Scientist: The target is large ribosomal subunit protein uL29 from an Armatimonadota bacterium: MSNKSIRALREKSDVELEQALQSAREALYRHRSDQALRRLEDPNAISKRRKEIARILTLQRERQLAKEQS

The starting nanobody, numbered sequentially along its chain, is: QVQLVESGGGLVQAGGSLRLSCAASGRTSSLYYMAWFRQAPGKEREFVAAVDSYGGTYYADSVKGRFTISRDNAKNTVFLQMNSLKPEDTAVYYCAASSSVIGPRAREYYDYWGQGTQVTVSS

The two are predicted to dock like this:
Amino acid sequence: MSNKSIRALREKSDVELEQALQSAREALYRHRSDQALRRLEDPNAISKRRKEIARILTLQRERQLAKEQS
Amino acid sequence: QVQLVESGGGLVQAGGSLRLSCAASGRTSSLYYMAWFRQAPGKEREFVAAVDSYGGTYYADSVKGRFTISRDNAKNTVFLQMNSLKPEDTAVYYCAASSSVIGPRAREYYDYWGQGTQVTVSS
């Protein structure tokens, strides 16, 4: 992901991050269903959503640790 | 496969209003953002406004307070109400859609684009 991508995620509120996480998980599920039915046109869609989910989870963990240390 | 079709463009005098529509069809269930971008002659395509699947809205500073984005969830249709139009709003307006949750403003995360609709604001 680019520096712009990382910056955009960090600008999201805690509520926005949770909403984005839920939406990314739902999209990942649908991409996997489409792949199983040979309907998935973007061969990188699953990888893209997995990377987005991982970055959101890392950011949420960072924020939680920062709150616990203050 | 998602197809986007814009409508509502035209010629309007400065100070006037226009309402753009964008209808999405196809496999729309994984879309997170729907957005409007615009491109004036000799300029790069720039972000105008976006709405996420939870109803959150985002605007470029140059249009905030004048433009309103809204979404009809039942029909996968997005609207852009443009009020107090200025000659510098003259551009081709493009509808875009994305499954990415990264950010509404970066055009590289939008997977689907419409053909564009011309908006011309005369002085």

All structures and mutation effects here come from a prediction model rather than from measurement.

What does Y54→S do, in the binder's CDR2?

Colleague: Y54 rests against target Q19. The mutant is a far poorer predicted binder, with no reliable pose. Serine is probably too short to replace the ring's contact.

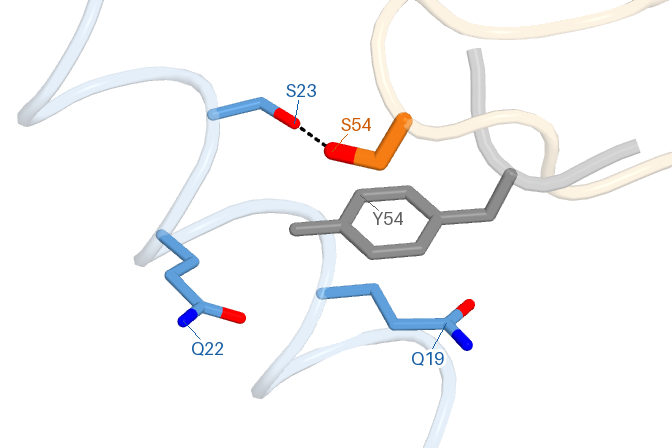
Y54→S near target Q19, Q22 and S23, with the old side chain gray, the new one orange and target residues blue. In every panel, a dashed line is a polar contact in that particular model; the text goes by what most predictions agree on, which may be fewer bonds.

Scientist: Back on the starting design, what about E108→I in CDR3?

Colleague: E108 only grazes target K4. Predicted binding is essentially unchanged, so the baseline stays. Isoleucine makes no lasting contact, and there seems little to lose here.

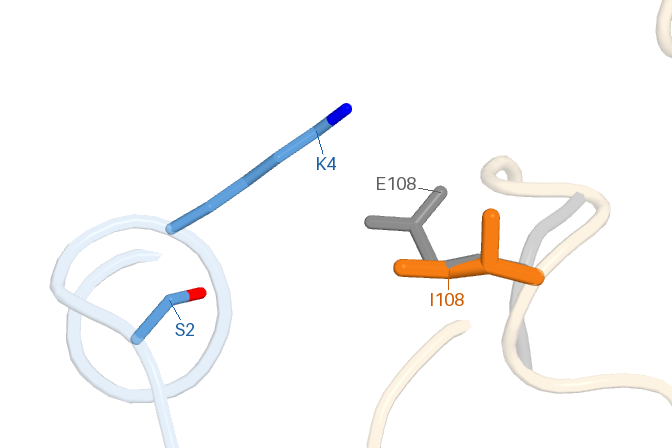
E108→I near target S2 and K4.

Scientist: Suppose we combine S29→T in CDR1 with S99→R and V101→E in CDR3.

Colleague: S29 lies against target R30, and S99 brushes target H31, R49 and E52. V101 packs against target A20, A24 and E52, with a backbone hydrogen bond to K12. The calculation strongly disfavors the set and finds no trustworthy pose. A charge in the valine's snug site could be costly, though this step can't single it out.

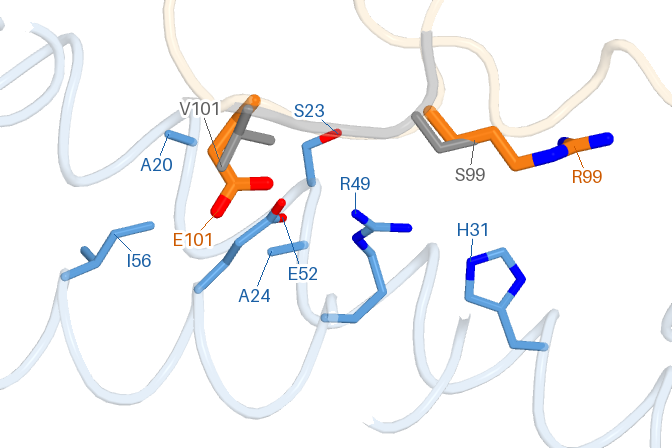
V101→E and S99→R laid onto the baseline pose, near target A20, A24, R49 and E52.

Scientist: And I102→A, R107→L and Y109→D, all in CDR3?

Colleague: I102 touches target M1, S5, L9 and E52, Y109 leans on target S5, and R107 has no stable contact. Predicted binding is improved, and this becomes the baseline. A102 keeps S5 and L9, D109 hydrogen-bonds to S5, and L107 stays off the target. Smaller side chains may fit this helix better, but the credit belongs to the set.

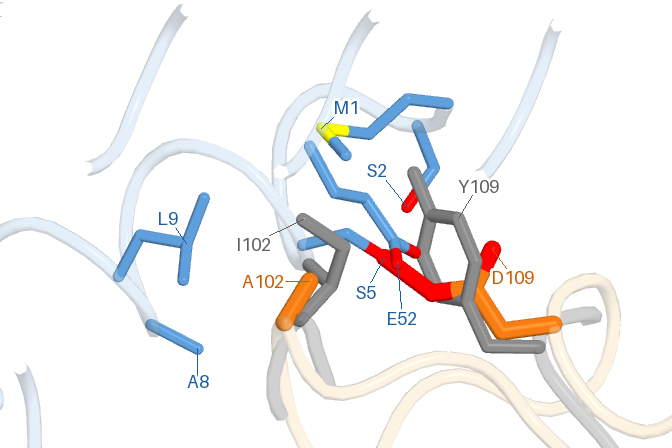
I102→A and Y109→D near target M1, S5, L9 and E52.

Scientist: How does S99→F fare on that background?

Colleague: S99 makes only glancing contact with target H31, R49 and E52. The mutant is predicted to bind more tightly and is carried forward. The ring settles against target A27, H31 and R49, probably covering surface that serine leaves open.

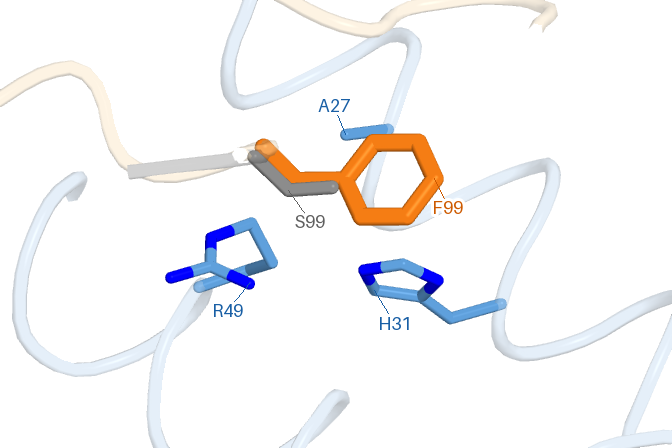
S99→F near target A27, H31 and R49.

Scientist: What happens with V101→Q?

Colleague: V101 nestles against target A20, A24 and E52, its backbone bonding to K12 and E52. Predicted binding is sharply reduced, and no dependable pose emerges. A site lined with alanines likely suits a compact hydrophobic group better than a longer, polar amide.

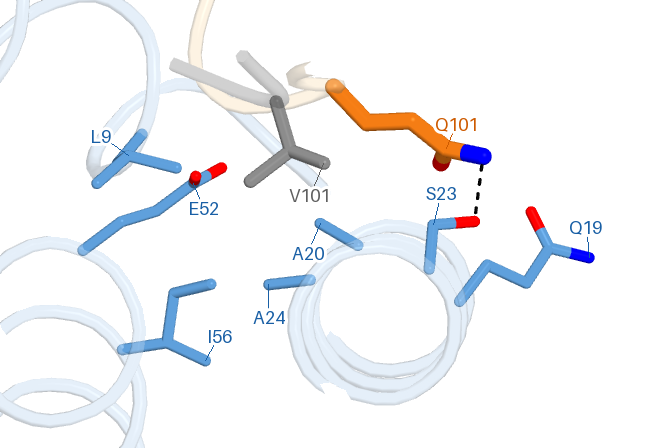
V101→Q near target A20, A24 and E52.

Scientist: Take S29→A and Y33→L in CDR1, together with Y54→M.

Colleague: In the baseline, S29 hydrogen-bonds to target R30, Y33 does so to target K12, and Y54 lies on target Q19. This is a much poorer predicted binder. A29 and M54 still touch their partners, but L33 loses contact and both hydrogen bonds disappear. Losing those hydroxyls may matter, though the mutations can't be separated.

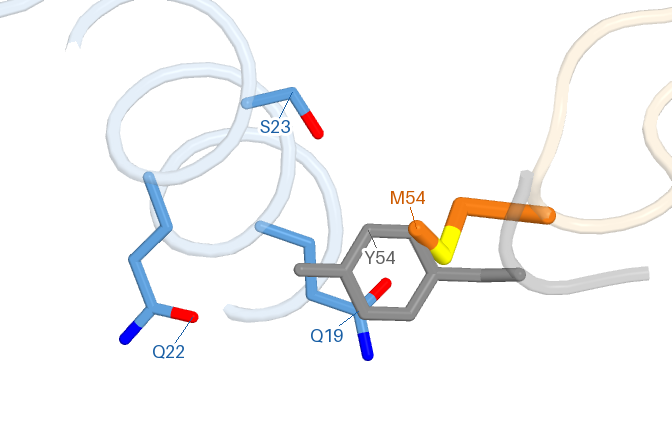
Y54→M near target Q19, Q22 and S23.

Scientist: What about F99→D, A102→L and D109→V?

Colleague: F99 covers target A27, H31 and R49, A102 touches target S5 and L9, and D109 bonds to S5. The combination is heavily disfavored by the calculation, and the pose shifts. D99 forms a salt bridge with target K48, L102 meets target M1, E52 and I56, and V109 hardly reaches S5. Binder Y32 and Y54 gain contacts, but binder Q1 loses target E41 and binder R27 loses its salt bridge to target D34. The new contacts apparently don't repay the old ones.

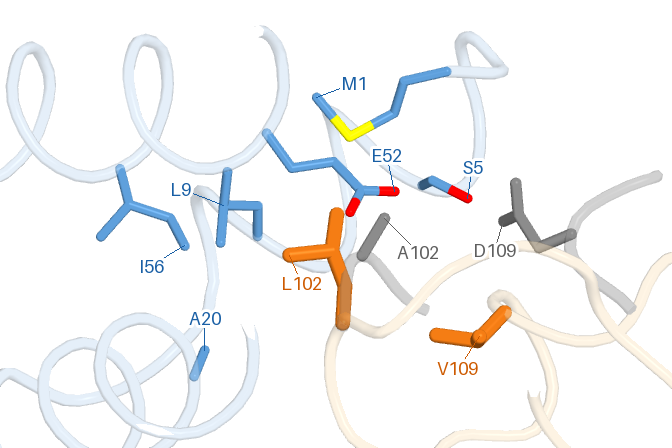
A102→L and D109→V near target M1, S5, L9, E52 and I56.

Scientist: And Y33→K by itself?

Colleague: Y33 hydrogen-bonds to target K12. The mutant is predicted to bind far more weakly and has no credible pose. Lysine removes the ring and hydroxyl, and may also repel K12.

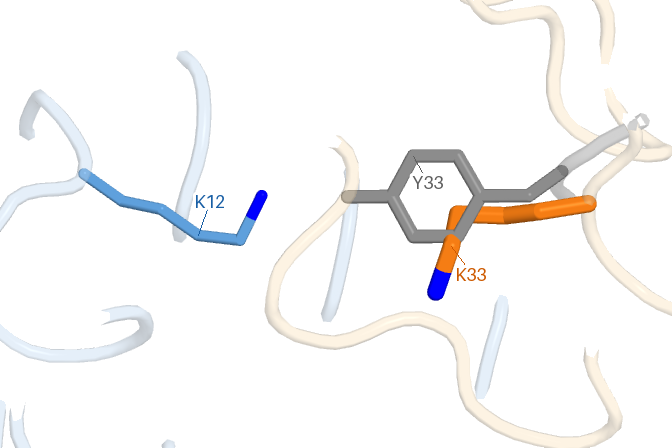
Y33→K near target K12.

Scientist: How do S29→L, Y54→H and F99→P do together?

Colleague: The original residues contact target R30, Q19 and the patch around H31, respectively. Predicted binding drops steeply, leaving no reliable pose. Proline could distort CDR3 and leucine can't keep the bond to R30, but the cause remains unresolved.

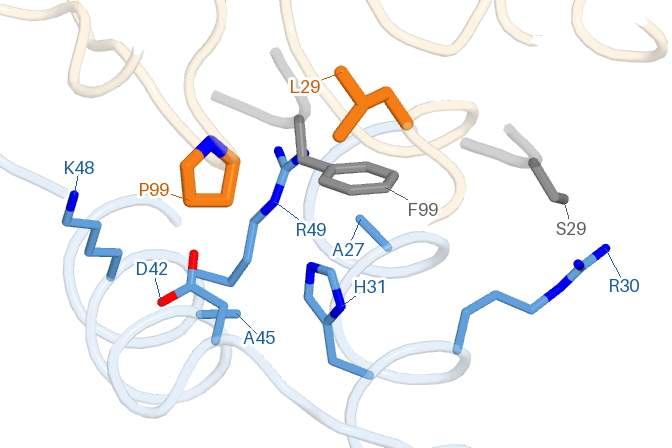
F99→P and S29→L near target A27, R30, H31 and R49.

Scientist: What does V101→E do alone?

Colleague: It replaces the valine tucked against target A20, A24 and E52. The calculation strongly disfavors it and settles on no pose. Like glutamine, glutamate is probably too long and polar, and it may additionally repel target E52.

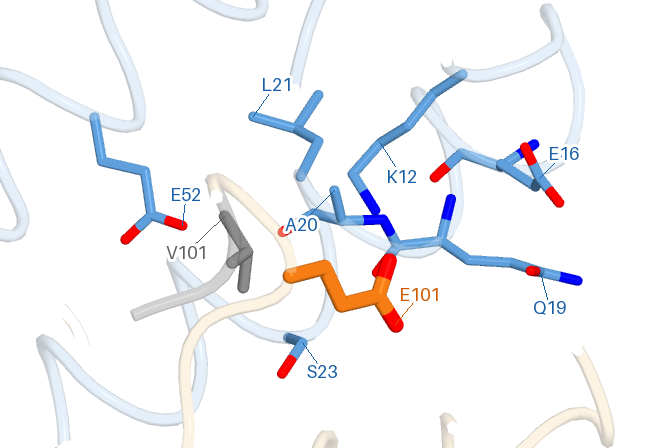
V101→E near target K12, A20 and E52.

Scientist: And Y54→S again, on the current baseline?

Colleague: Y54 still rests on target Q19. Predicted binding is reduced, though less severely than before. A pose survives, with S54 just skimming Q19 and binder R27 gaining contact with target R39. The improved CDR3 may cushion the loss of the ring.

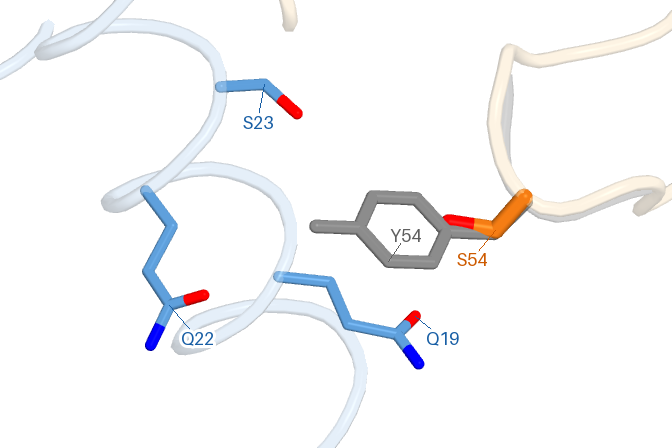
Y54→S near target Q19, Q22 and S23.

Scientist: What about E108→L?

Colleague: In this baseline, E108 hydrogen-bonds to target S2. The mutant is a poorer predicted binder. Leucine makes no lasting contact. That bond is absent from the starting design, which may explain why isoleucine is tolerated there.

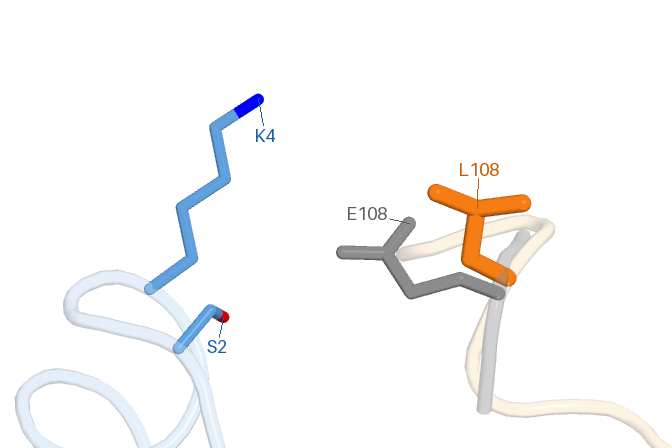
E108→L near target S2 and K4.

Scientist: And A106→Q, also in CDR3?

Colleague: A106 has no consistent contact with the target. The mutation is favored by the calculation and joins the baseline. Glutamine packs against target K4, so its extra length probably spans a gap that alanine can't.

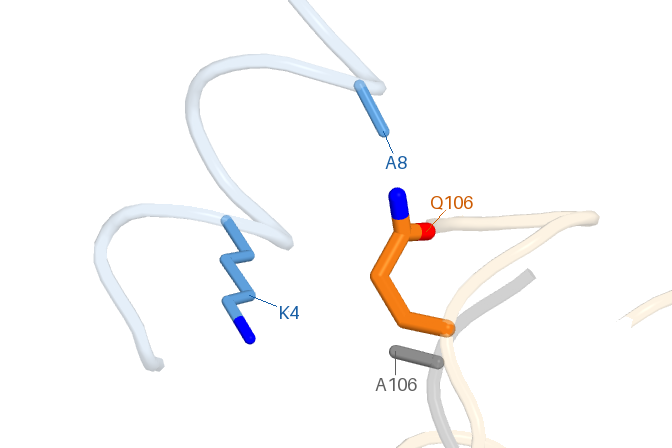
A106→Q near target K4 and A8.

Scientist: Suppose L31→T in CDR1 comes with F99→D and Q106→A.

Colleague: L31 is clear of the target, F99 lies on target H31 and R49, and Q106 touches target K4. This variant is predicted to bind much more weakly, in a different pose. D99 forms salt bridges with target K48 and R49 but sits near the like-charged D42, while T31 and A106 hold no contact. Undoing two favored mutations plausibly outweighs the new ion pairs.

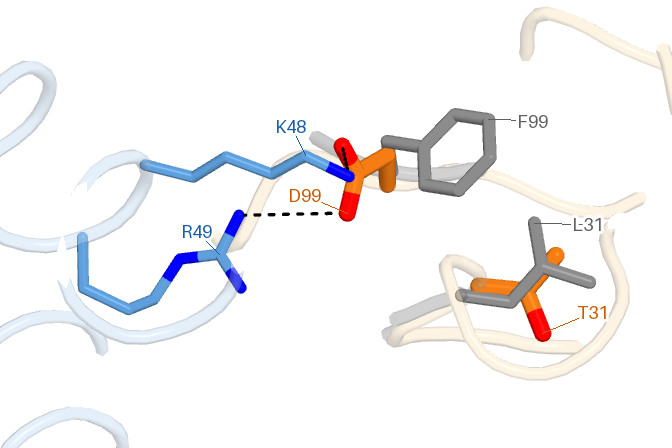
F99→D and L31→T, with the old binder laid onto the new pose, and target K48 and R49.

Scientist: What does D109→R do?

Colleague: D109 hydrogen-bonds to target S5. Predicted binding is greatly reduced. Arginine still touches S5 but without the bond. Binder A102 loses target L9 and binder Q106 loses target K4, although binder Y54 gains a bond to target Q19's backbone. A long, positive side chain near K4 may push the loop away.

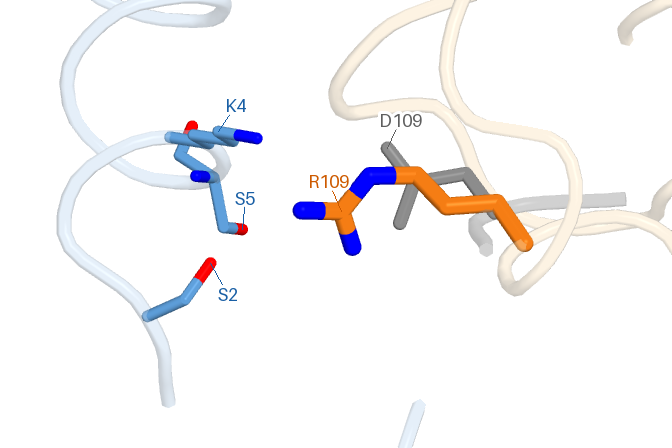
D109→R near target S2, K4 and S5.

Scientist: And S30→G in CDR1, with S100→G and E108→R in CDR3?

Colleague: S30 touches target A27, S100 hydrogen-bonds to target E52, and E108 brushes target S2 and K4. The result is a far poorer predicted binder without a dependable pose. Glycines could loosen the loops and arginine could repel K4, but none is tested alone.

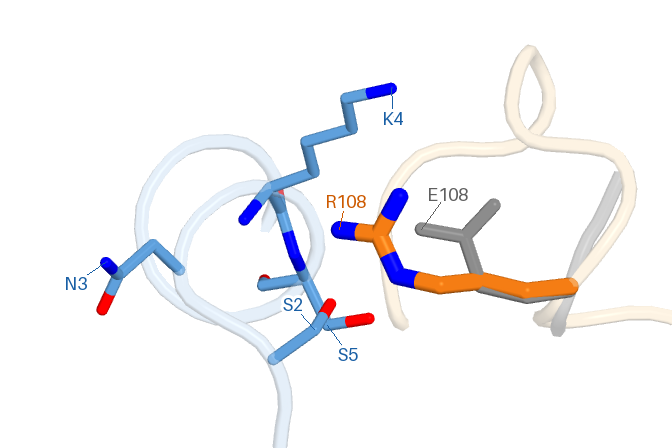
E108→R laid onto the baseline pose, near target S2, N3, K4 and S5.

Scientist: Which design comes out best overall?

Colleague: The one carrying S99→F, I102→A, A106→Q, R107→L and Y109→D, all in CDR3. It is a far better predicted binder than the start, with a confidently modelled interface. Its sequence is: QVQLVESGGGLVQAGGSLRLSCAASGRTSSLYYMAWFRQAPGKEREFVAAVDSYGGTYYADSVKGRFTISRDNAKNTVFLQMNSLKPEDTAVYYCAASFSVAGPRQLEDYDYWGQGTQVTVSS

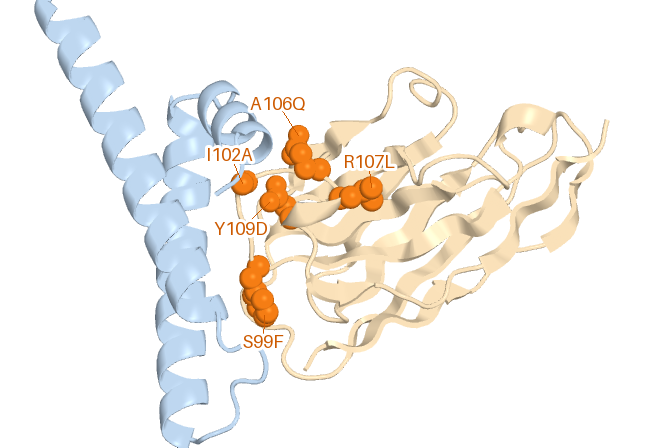
The final complex, with the target pale blue, the binder pale orange and side chains that differ from the start as orange spheres.

Scientist: So what does this target want from a binder?

Colleague: In CDR3, the predictions favor a compact hydrophobic residue at 101 against target A20 and A24, and an aromatic ring at 99 against target H31 and R49. Near the target's N-terminus, they favor glutamine at 106 reaching K4, and aspartate at 109 bonding to S5 alongside a small residue at 102, though that pair's benefit is seen only together with L107.

They also favor keeping binder Y33 on target K12, Y54 on target Q19, and E108 near target S2. The modelled interface includes further polar links, from binder S100 to target E52, Q1 to E41, R27 to D34 and D111 to K48, none probed individually.

The calculation disfavors long polar side chains at binder position 101, positive charges at 33 or 109, and shrinking 54 to serine. Both variants that trade the ring at 99 for aspartate also fare badly, so a new salt bridge is no guarantee of tighter predicted binding.